Biochemist: The target is an AlpA family transcriptional regulator from the Burkholderia cepacia complex: MKMLSSAQVRAKLGGVSKTCLYDYVKRRGFPGPVKLFETRSVWIESEVDAWLEARIAEHRAATAAGEVPFSVKRSQRALAAQHAEA

Our starting nanobody, numbered sequentially along its chain, is: QVQLVESGGGLVQAGDSLRLSCAASGRTLSINAMAWFRQAPGKEREFVAAINRFGSQTYYADSVRGRFTISKDNAKNTVNLRMNSLKSEDTAIYYCAARLLSTYGDPDDENEYAYWGQGTQVTVSS

Folding the sequences together gives this model.
């Protein structure tokens, strides 16, 4: 099991702010951190990857069904990191 | 394409504990959070508790904080609500709800939940 720091998670999401990361936790179902110490939060990499894979799968399912992929914009911005700014 | 089935409701005395369960089936990988809402007769449906798909974040209404505990069995796609120190004011139909990865919103906003169970009655007598 691999743990990610906040900085590593944010980099994996394309350089989002810490505020944006915690917004994803609250409003997008992104996995919450595990506290190692009072001030040290880490993320489980497999959970982060599972969340990303689920959003990719949802996008692919919507595209195959001909649906409007409005949720894809936000997910793909997080995955690609090119548009993921707070 | 997600089905939610609640269980565990019933008649109990004030001060008792009760455990509700909600089993999710179907396209469960698309769920990003599950929640409990409740509706008492003549009142609007209100938020009770929510939990994300990983079980790592929980949210509670102020009226139940410290008395109710939401938990998730990830292996079974089952969410539980353990209700302790029940009061007559907790009498309501309790609904399980699920929100999808496509949504963006606060965990207590009922409009963000796409799938709903049929509800289970909880009655607390004094």
């Amino acid at each position: 099991m691999k743990m990610l720091s906040s900085a590593q998670v944010r980099a994996k999401l394309g350089g989002v702010s810490k505020t944006c990361l915690y917004d994803y936790v609250k409003r997008r179902g992104f996995p919450g951190p595990v506290k190692l110490f009072e001030t040290r939060s880490v993320w489980i990499e497999s959970e982060v990857d599972a969340w990303l894979e689920a959003r990719i799968a949802e996008h692919r399912a919507a595209t195959a069904a001909g649906e409007v992929p409005f949720s894809v914009k936000r997910s793909q911005r997080a995955l690609a990191a090119q548009h993921a700014e707070a | 394409q997600v089905q939610l089935v609640e269980s565990g409701g019933g008649l109990v005395q004030a001060g008792d504990s009760l455990r509700l369960s909600c089993a999710a089936s179907g396209r469960t990988l698309s769920i990003n959070a599950m929640a409990w809402f409740r509706q008492a007769p003549g009142k609007e449906r209100e938020f009770v508790a929510a939990i994300n798909r990983f079980g790592s974040q929980t949210y509670y209404a102020d009226s139940v904080r410290g008395r109710f505990t939401i938990s998730k069995d990830n292996a079974k796609n089952t969410v539980n609500l353990r209700m302790n120190s029940l009061k007559s004011e907790d009498t309501a139909i309790y609904y399980c709800a699920a929100r999808l990865l496509s949504t963006y919103g606060d965990p207590d906003d009922e409009n963000e939940y796409a799938y709903w169970g049929q509800g289970t009655q909880v009655t607390v007598s004094s």

Structural biologist: All structures and binding effects here are computed, and only experiments could confirm them.

Biochemist: What happens when the nanobody's Arg99, in CDR3, goes to Lys?

Structural biologist: It scores level with the starting design, which stays the parent sequence. The swap keeps a positive charge, and neither version docks reliably enough to compare contacts.

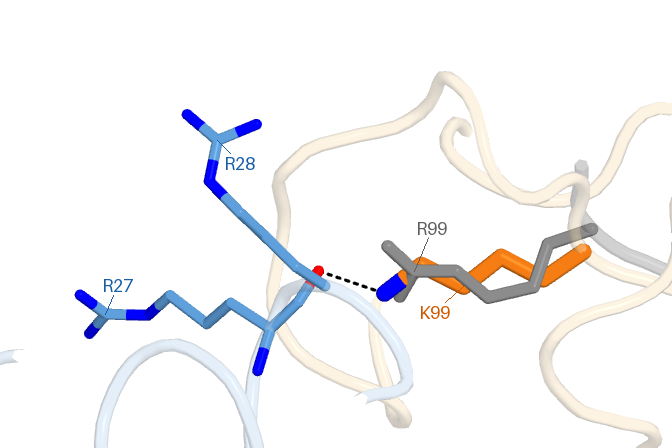
Arg99 to Lys near target Arg27 and Arg28, with the old side chain gray, the new one orange and target residues blue. These views use one predicted model apiece and draw its polar contacts as dashes; the text goes by what most predictions agree on, which may be fewer bonds.

Biochemist: And Ser102 to Tyr, Gly105 to Tyr and Pro107 to Gln, all in CDR3?

Structural biologist: That is a predicted loss. The binding position remains uncertain, so contacts offer no explanation.

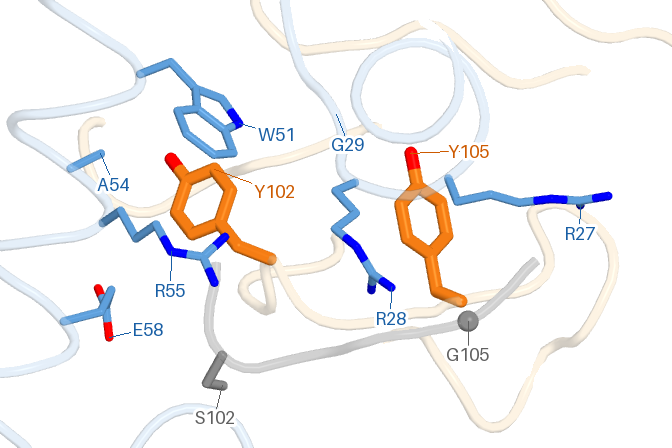
Ser102 to Tyr and Gly105 to Tyr near target Arg27, Trp51 and Arg55, with the old binder overlaid on the new pose.

Biochemist: What about the nanobody's Arg27 to Phe in CDR1, with Gly105 to Asp?

Structural biologist: The pair scores below the parent sequence, again without a dependable pose to show why.

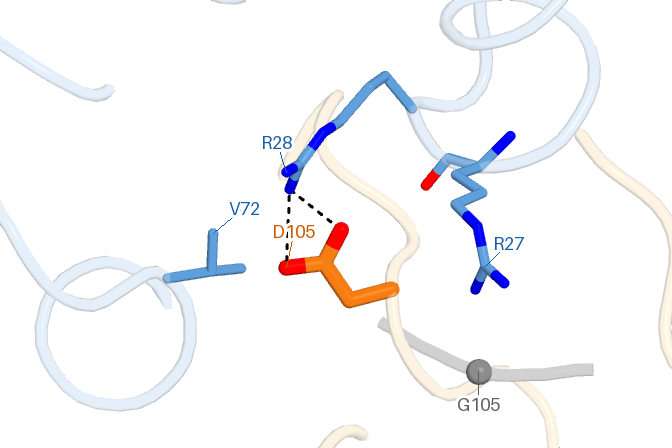
Gly105 to Asp near target Arg27, Arg28 and Val72.

Biochemist: Suppose we combine Asn52 to His and Gln57 to Asn in CDR2 with Ser102 to Thr?

Structural biologist: A large predicted gain makes this the new parent sequence, and a defined interface appears. His52 hydrogen-bonds to the target backbone at Val25 and Phe30 and rests against Val25 and Gly29. Asn57 bonds to the backbone of target Gly32, while Thr102 only grazes target Arg55. Polar side chains gripping exposed backbone plausibly anchor CDR2, though the swaps' contributions can't be separated.

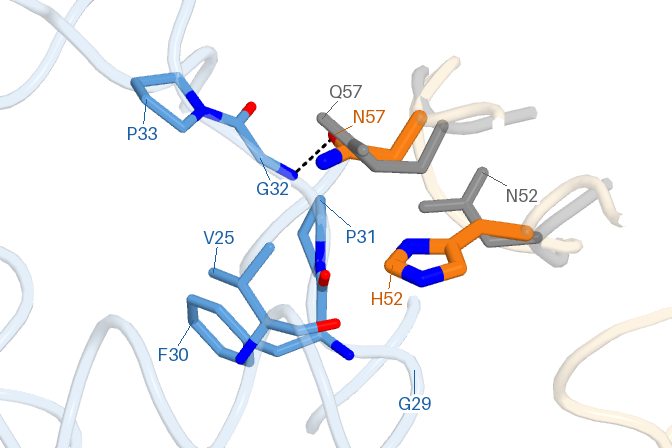
Asn52 to His and Gln57 to Asn beside target Val25, Gly29, Phe30 and Gly32.

Biochemist: How does Asn32 to Ala in CDR1 fare alongside Gly105 to Arg?

Structural biologist: It scores far below the parent sequence. Ala32 loses asparagine's hydrogen bond to the backbone of target Arg28, and Arg105 loses glycine's backbone-to-backbone bond with target Arg27. Arginine may be unwelcome beside that positive patch. New contacts, nanobody Leu101 with target Trp51 and nanobody Asp106 with target Lys26, apparently don't compensate.

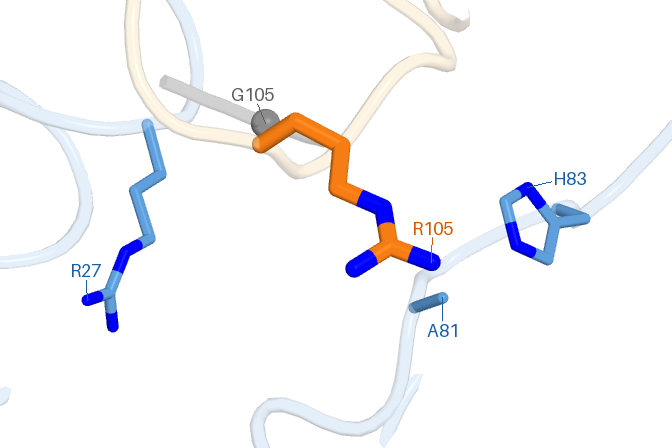
Gly105 to Arg near target Arg27, Ala81 and His83.

Biochemist: And Asn32 to Ser alone?

Structural biologist: That gives a predicted gain and is carried forward. Serine also gives up the hydrogen bond, just brushing target Arg28 and Gly29, while Leu101 settles against target Trp51. A smaller residue may let CDR3 seat better. Since that bond seems dispensable, Arg105 is the likelier cause of the previous loss.

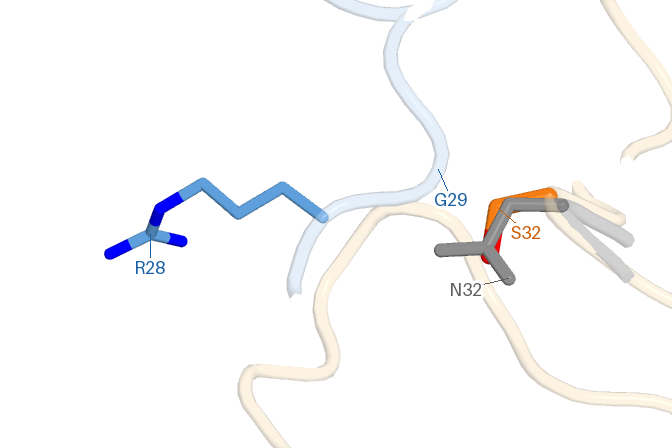
Asn32 to Ser beside target Arg28 and Gly29.

Biochemist: What does Leu29 to Ile do in CDR1?

Structural biologist: The prediction is essentially unchanged, so Leu29 stays. Leucine skims target Ala54, and isoleucine skims Ala57 and Glu58 as well. Leu101 picks up target Glu58, to no evident benefit. Position 29 looks peripheral.

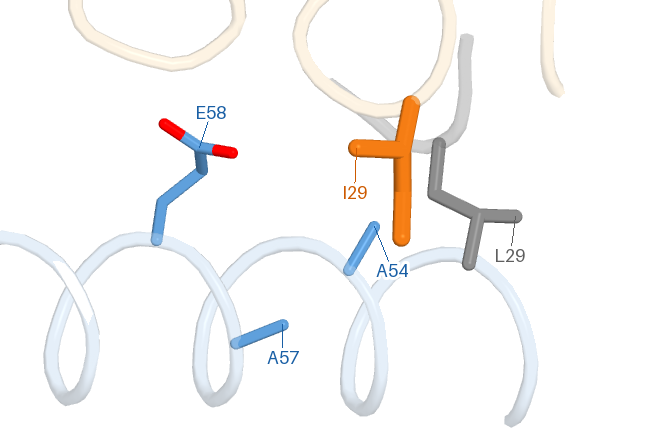
Leu29 to Ile near target Ala54, Ala57 and Glu58.

Biochemist: How about Arg99 to Trp?

Structural biologist: It scores below the parent sequence. Arginine lightly touches the target from Lys26 to Gly29, whereas tryptophan lies against target Arg27. Nanobody Tyr59 gains a bond to target Val25's backbone, but Leu101 leaves target Trp51 and meets Glu58. The bulky ring may cost a useful hydrophobic contact.

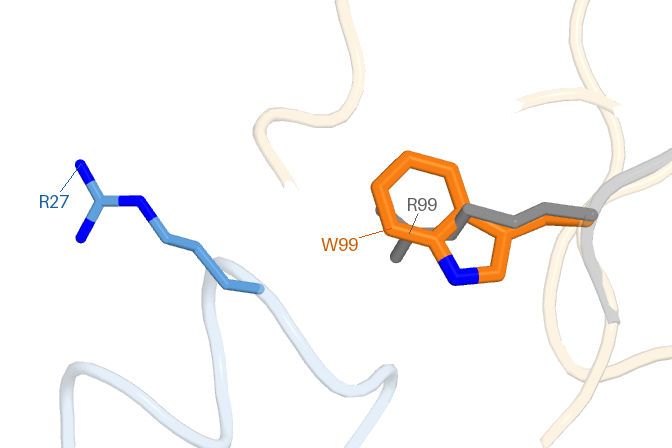
Arg99 to Trp beside target Arg27, with the old binder overlaid on the new pose.

Biochemist: Take Asn57 to Gln, Tyr104 to Asp and Pro107 to Trp together.

Structural biologist: The predicted loss is large, and the docking becomes unreliable. In the parent sequence, Asn57 bonds to target Gly32, Pro107 leans on target Lys26, and Tyr104 hydrogen-bonds to target Asp23 while lying against Arg27 and Arg28. Aspartate might repel Asp23, but any of these swaps could be responsible.

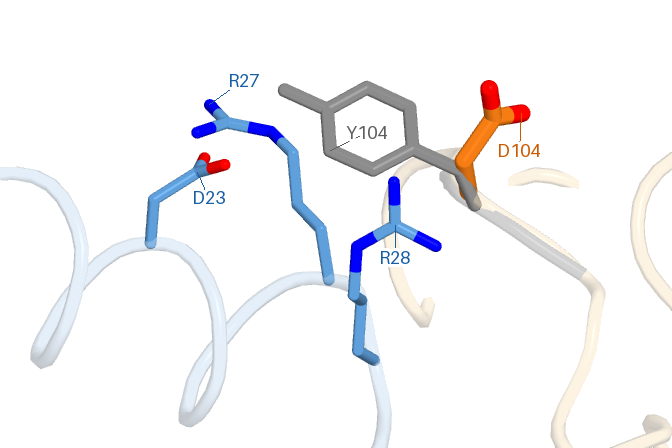
Tyr104 to Asp near target Asp23, Arg27 and Arg28, with the variant overlaid on the earlier pose.

Biochemist: And Asn57 to Asp, Thr103 to Tyr and Gly105 to Asn?

Structural biologist: This variant falls far below the parent sequence, with no trustworthy pose. Thr103 only brushed target Arg27 and Arg28, but the other two positions made hydrogen bonds. Aspartate lacks asparagine's side-chain donor, which could matter at target Gly32, though that swap isn't isolated.

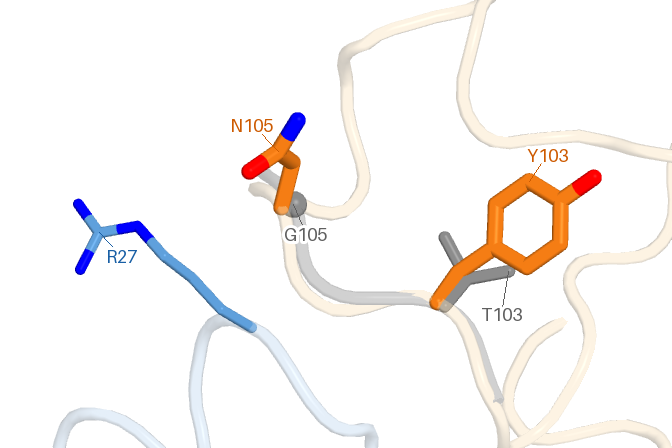
Thr103 to Tyr and Gly105 to Asn near target Arg27, with the variant overlaid on the earlier pose.

Biochemist: What comes of Tyr59 to Lys in CDR2?

Structural biologist: A large predicted loss. Tyrosine only grazes target Val25 and Lys26, yet lysine makes no lasting contact, and Pro107 loses its hold on Lys26. The ring may support neighboring CDR3, or the added charge may repel Lys26.

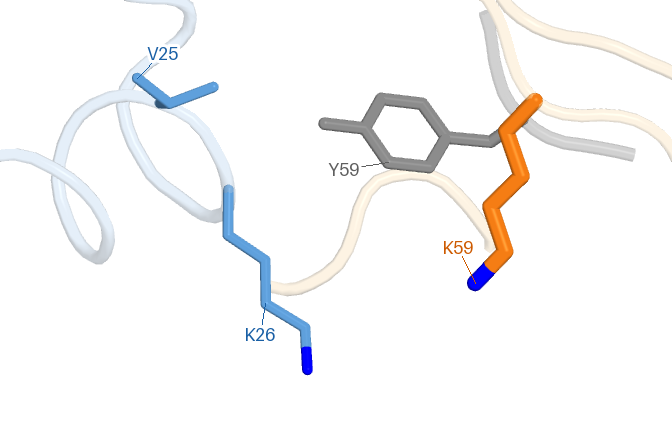
Tyr59 to Lys near target Val25 and Lys26.

Biochemist: What about Asn57 to Gln, Tyr104 to Glu and Gly105 to Gln?

Structural biologist: Together they score far below the parent sequence. Glu104 forms salt bridges with target Arg27, Arg28 and Arg74, but sits near the like-charged Asp23, tyrosine's former partner. Gln57 trades the bond to target Gly32 for contact with Val25. Gln105 keeps its backbone bond, while Pro107 leaves target Lys26. Added salt bridges evidently don't guarantee a better prediction.

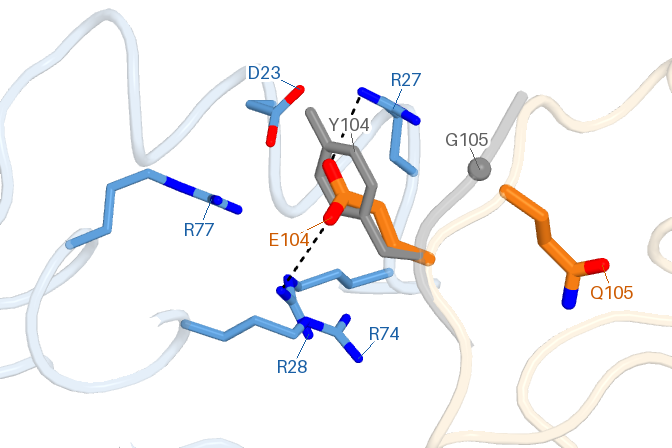
Tyr104 to Glu and Gly105 to Gln near target Asp23, Arg27, Arg28 and Arg74.

Biochemist: And Asn57 to Leu by itself?

Structural biologist: That alone brings a large predicted loss and an uncertain pose. Leucine is similar in size, but its side chain can't hydrogen-bond to target Gly32. This suggests the bond is an anchor, and its absence may have hurt the Gln57 and Asp57 variants too.

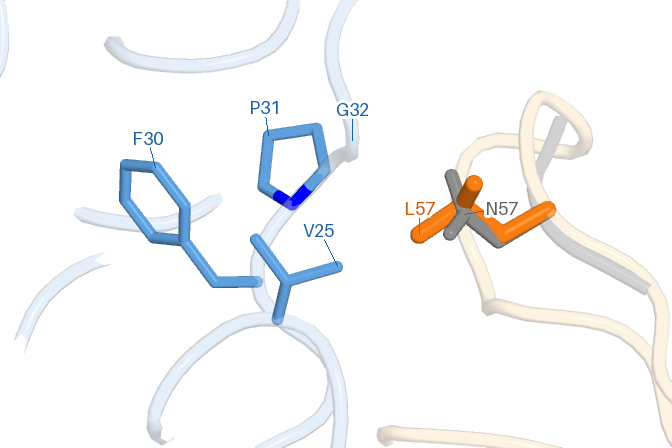
Asn57 to Leu near target Val25, Pro31 and Gly32, with the variant overlaid on the earlier pose.

Biochemist: How do Arg99 to Lys and Glu112 to Tyr, both in CDR3, compare?

Structural biologist: They score above the parent sequence and are both kept. Lys99 hydrogen-bonds to the backbone of target Arg27, where arginine only brushed past, although Leu101 loses a backbone bond to target Arg55. Neither residue at 112 holds a steady target contact. Lysine's bond is a tempting explanation, but that swap was neutral in the starting design and isn't isolated here.

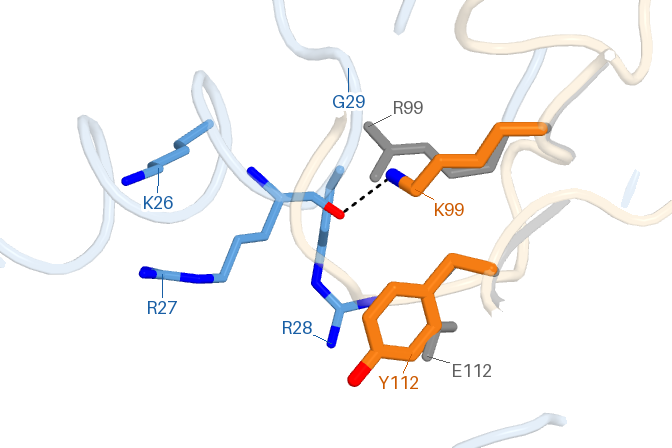
Arg99 to Lys, from the variant with Glu112 to Tyr, near target Lys26, Arg27, Arg28 and Gly29.

Biochemist: Consider Ser32 to Asn, with Phe54 to Trp and Asn57 to Ala in CDR2.

Structural biologist: The result is a large predicted loss. Trp54 covers the same target residues as phenylalanine: Pro31, Ala50, Trp51 and Ala54. Asn32 and Leu101 regain their bonds to target Arg28 and Arg55, but Ala57 can't bond to target Gly32. Earlier single swaps cast suspicion on positions 57 and 32, leaving tryptophan's effect unknown.

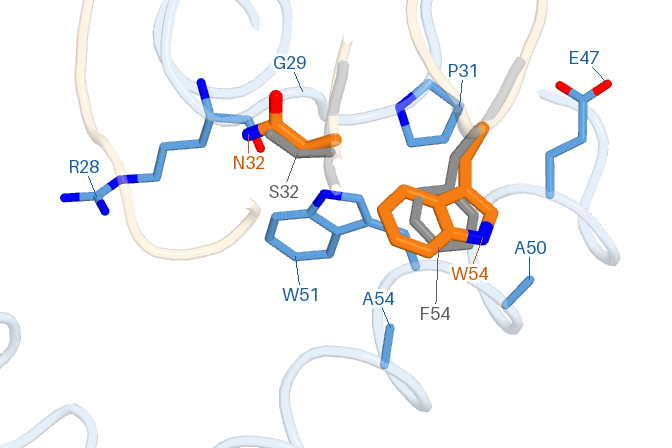
Phe54 to Trp and Ser32 to Asn near target Arg28, Gly29, Pro31, Ala50, Trp51 and Ala54.

Biochemist: What does Leu101 to Trp do?

Structural biologist: It lands far below the parent sequence. Leucine nestles against target Trp51, Ala54 and Arg55. Tryptophan keeps Arg55, reaches Glu58 and Phe70 and makes a backbone bond with Arg28, but abandons Trp51 and Ala54. It is probably too large for leucine's spot.

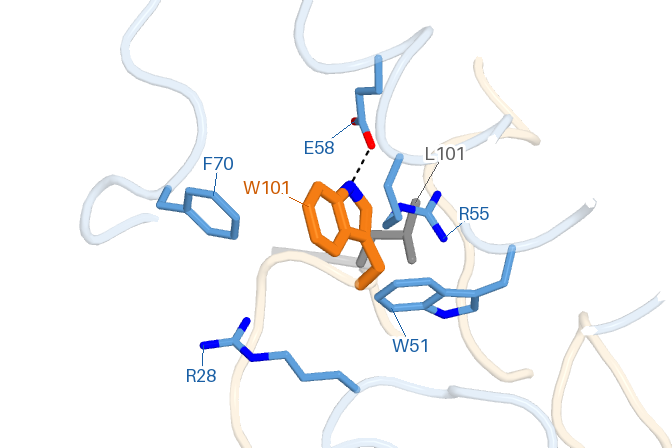
Leu101 to Trp near target Arg28, Trp51, Arg55, Glu58 and Phe70, with the old binder overlaid on the new pose.

Biochemist: And Tyr59 to Arg, Tyr104 to Gln and Asp106 to Glu?

Structural biologist: They give a large predicted loss, with no reliable docking. The swaps remove Tyr104's ring, lengthen the side chain that salt-bridges target Arg27, and again make position 59 positive. Any of these might contribute.

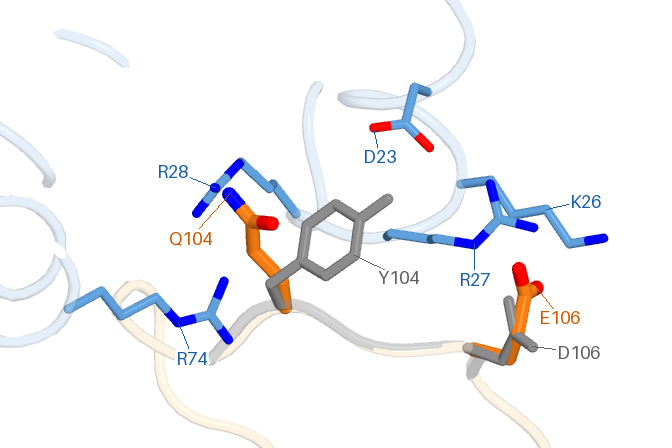
Tyr104 to Gln and Asp106 to Glu near target Asp23, Lys26, Arg27 and Arg28, with the variant overlaid on the earlier pose.

Biochemist: Which design comes out best overall?

Structural biologist: The one carrying Ser32, His52, Asn57, Lys99, Thr102 and Tyr112, which scores far above the start and has a confidently predicted interface: QVQLVESGGGLVQAGDSLRLSCAASGRTLSISAMAWFRQAPGKEREFVAAIHRFGSNTYYADSVRGRFTISKDNAKNTVNLRMNSLKSEDTAIYYCAAKLLTTYGDPDDENYYAYWGQGTQVTVSS

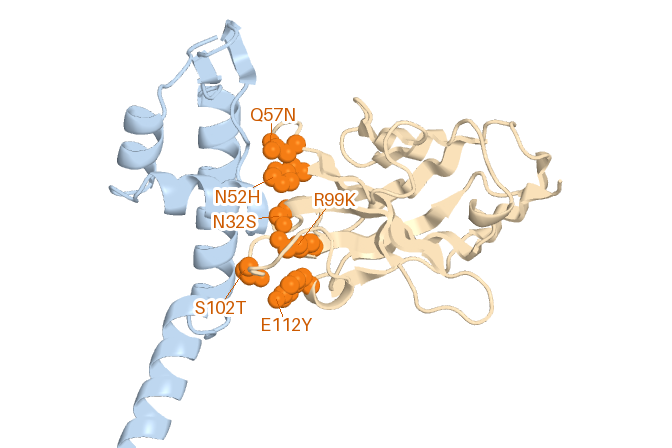
The final complex, with the target pale blue, the binder pale orange and side chains that differ from the start as orange spheres.

Biochemist: So what does this target want?

Structural biologist: The predictions favor hydrogen bonds to its backbone between Val25 and Gly32, supplied by the nanobody's His52, Lys99, Gly105 and, best supported, Asn57. They favor hydrophobic cover around target Trp51 and Ala54 from Phe54 and a moderately sized Leu101. Tyr104 offers a ring to target Arg27 and Arg28 and a hydrogen bond to Asp23, while Asp106 pairs with target Arg27 and Pro107 rests on target Lys26. On the target's helix, Glu58 meets Thr102 and salt-bridges the nanobody's own Arg27.

In the nanobody, the predictions also prefer serine to asparagine at 32. They disfavor replacing Asn57, putting tryptophan at 99 or 101, and making position 59 positive. Replacing Tyr104 or Gly105 looks risky too, though those swaps only appear in combinations.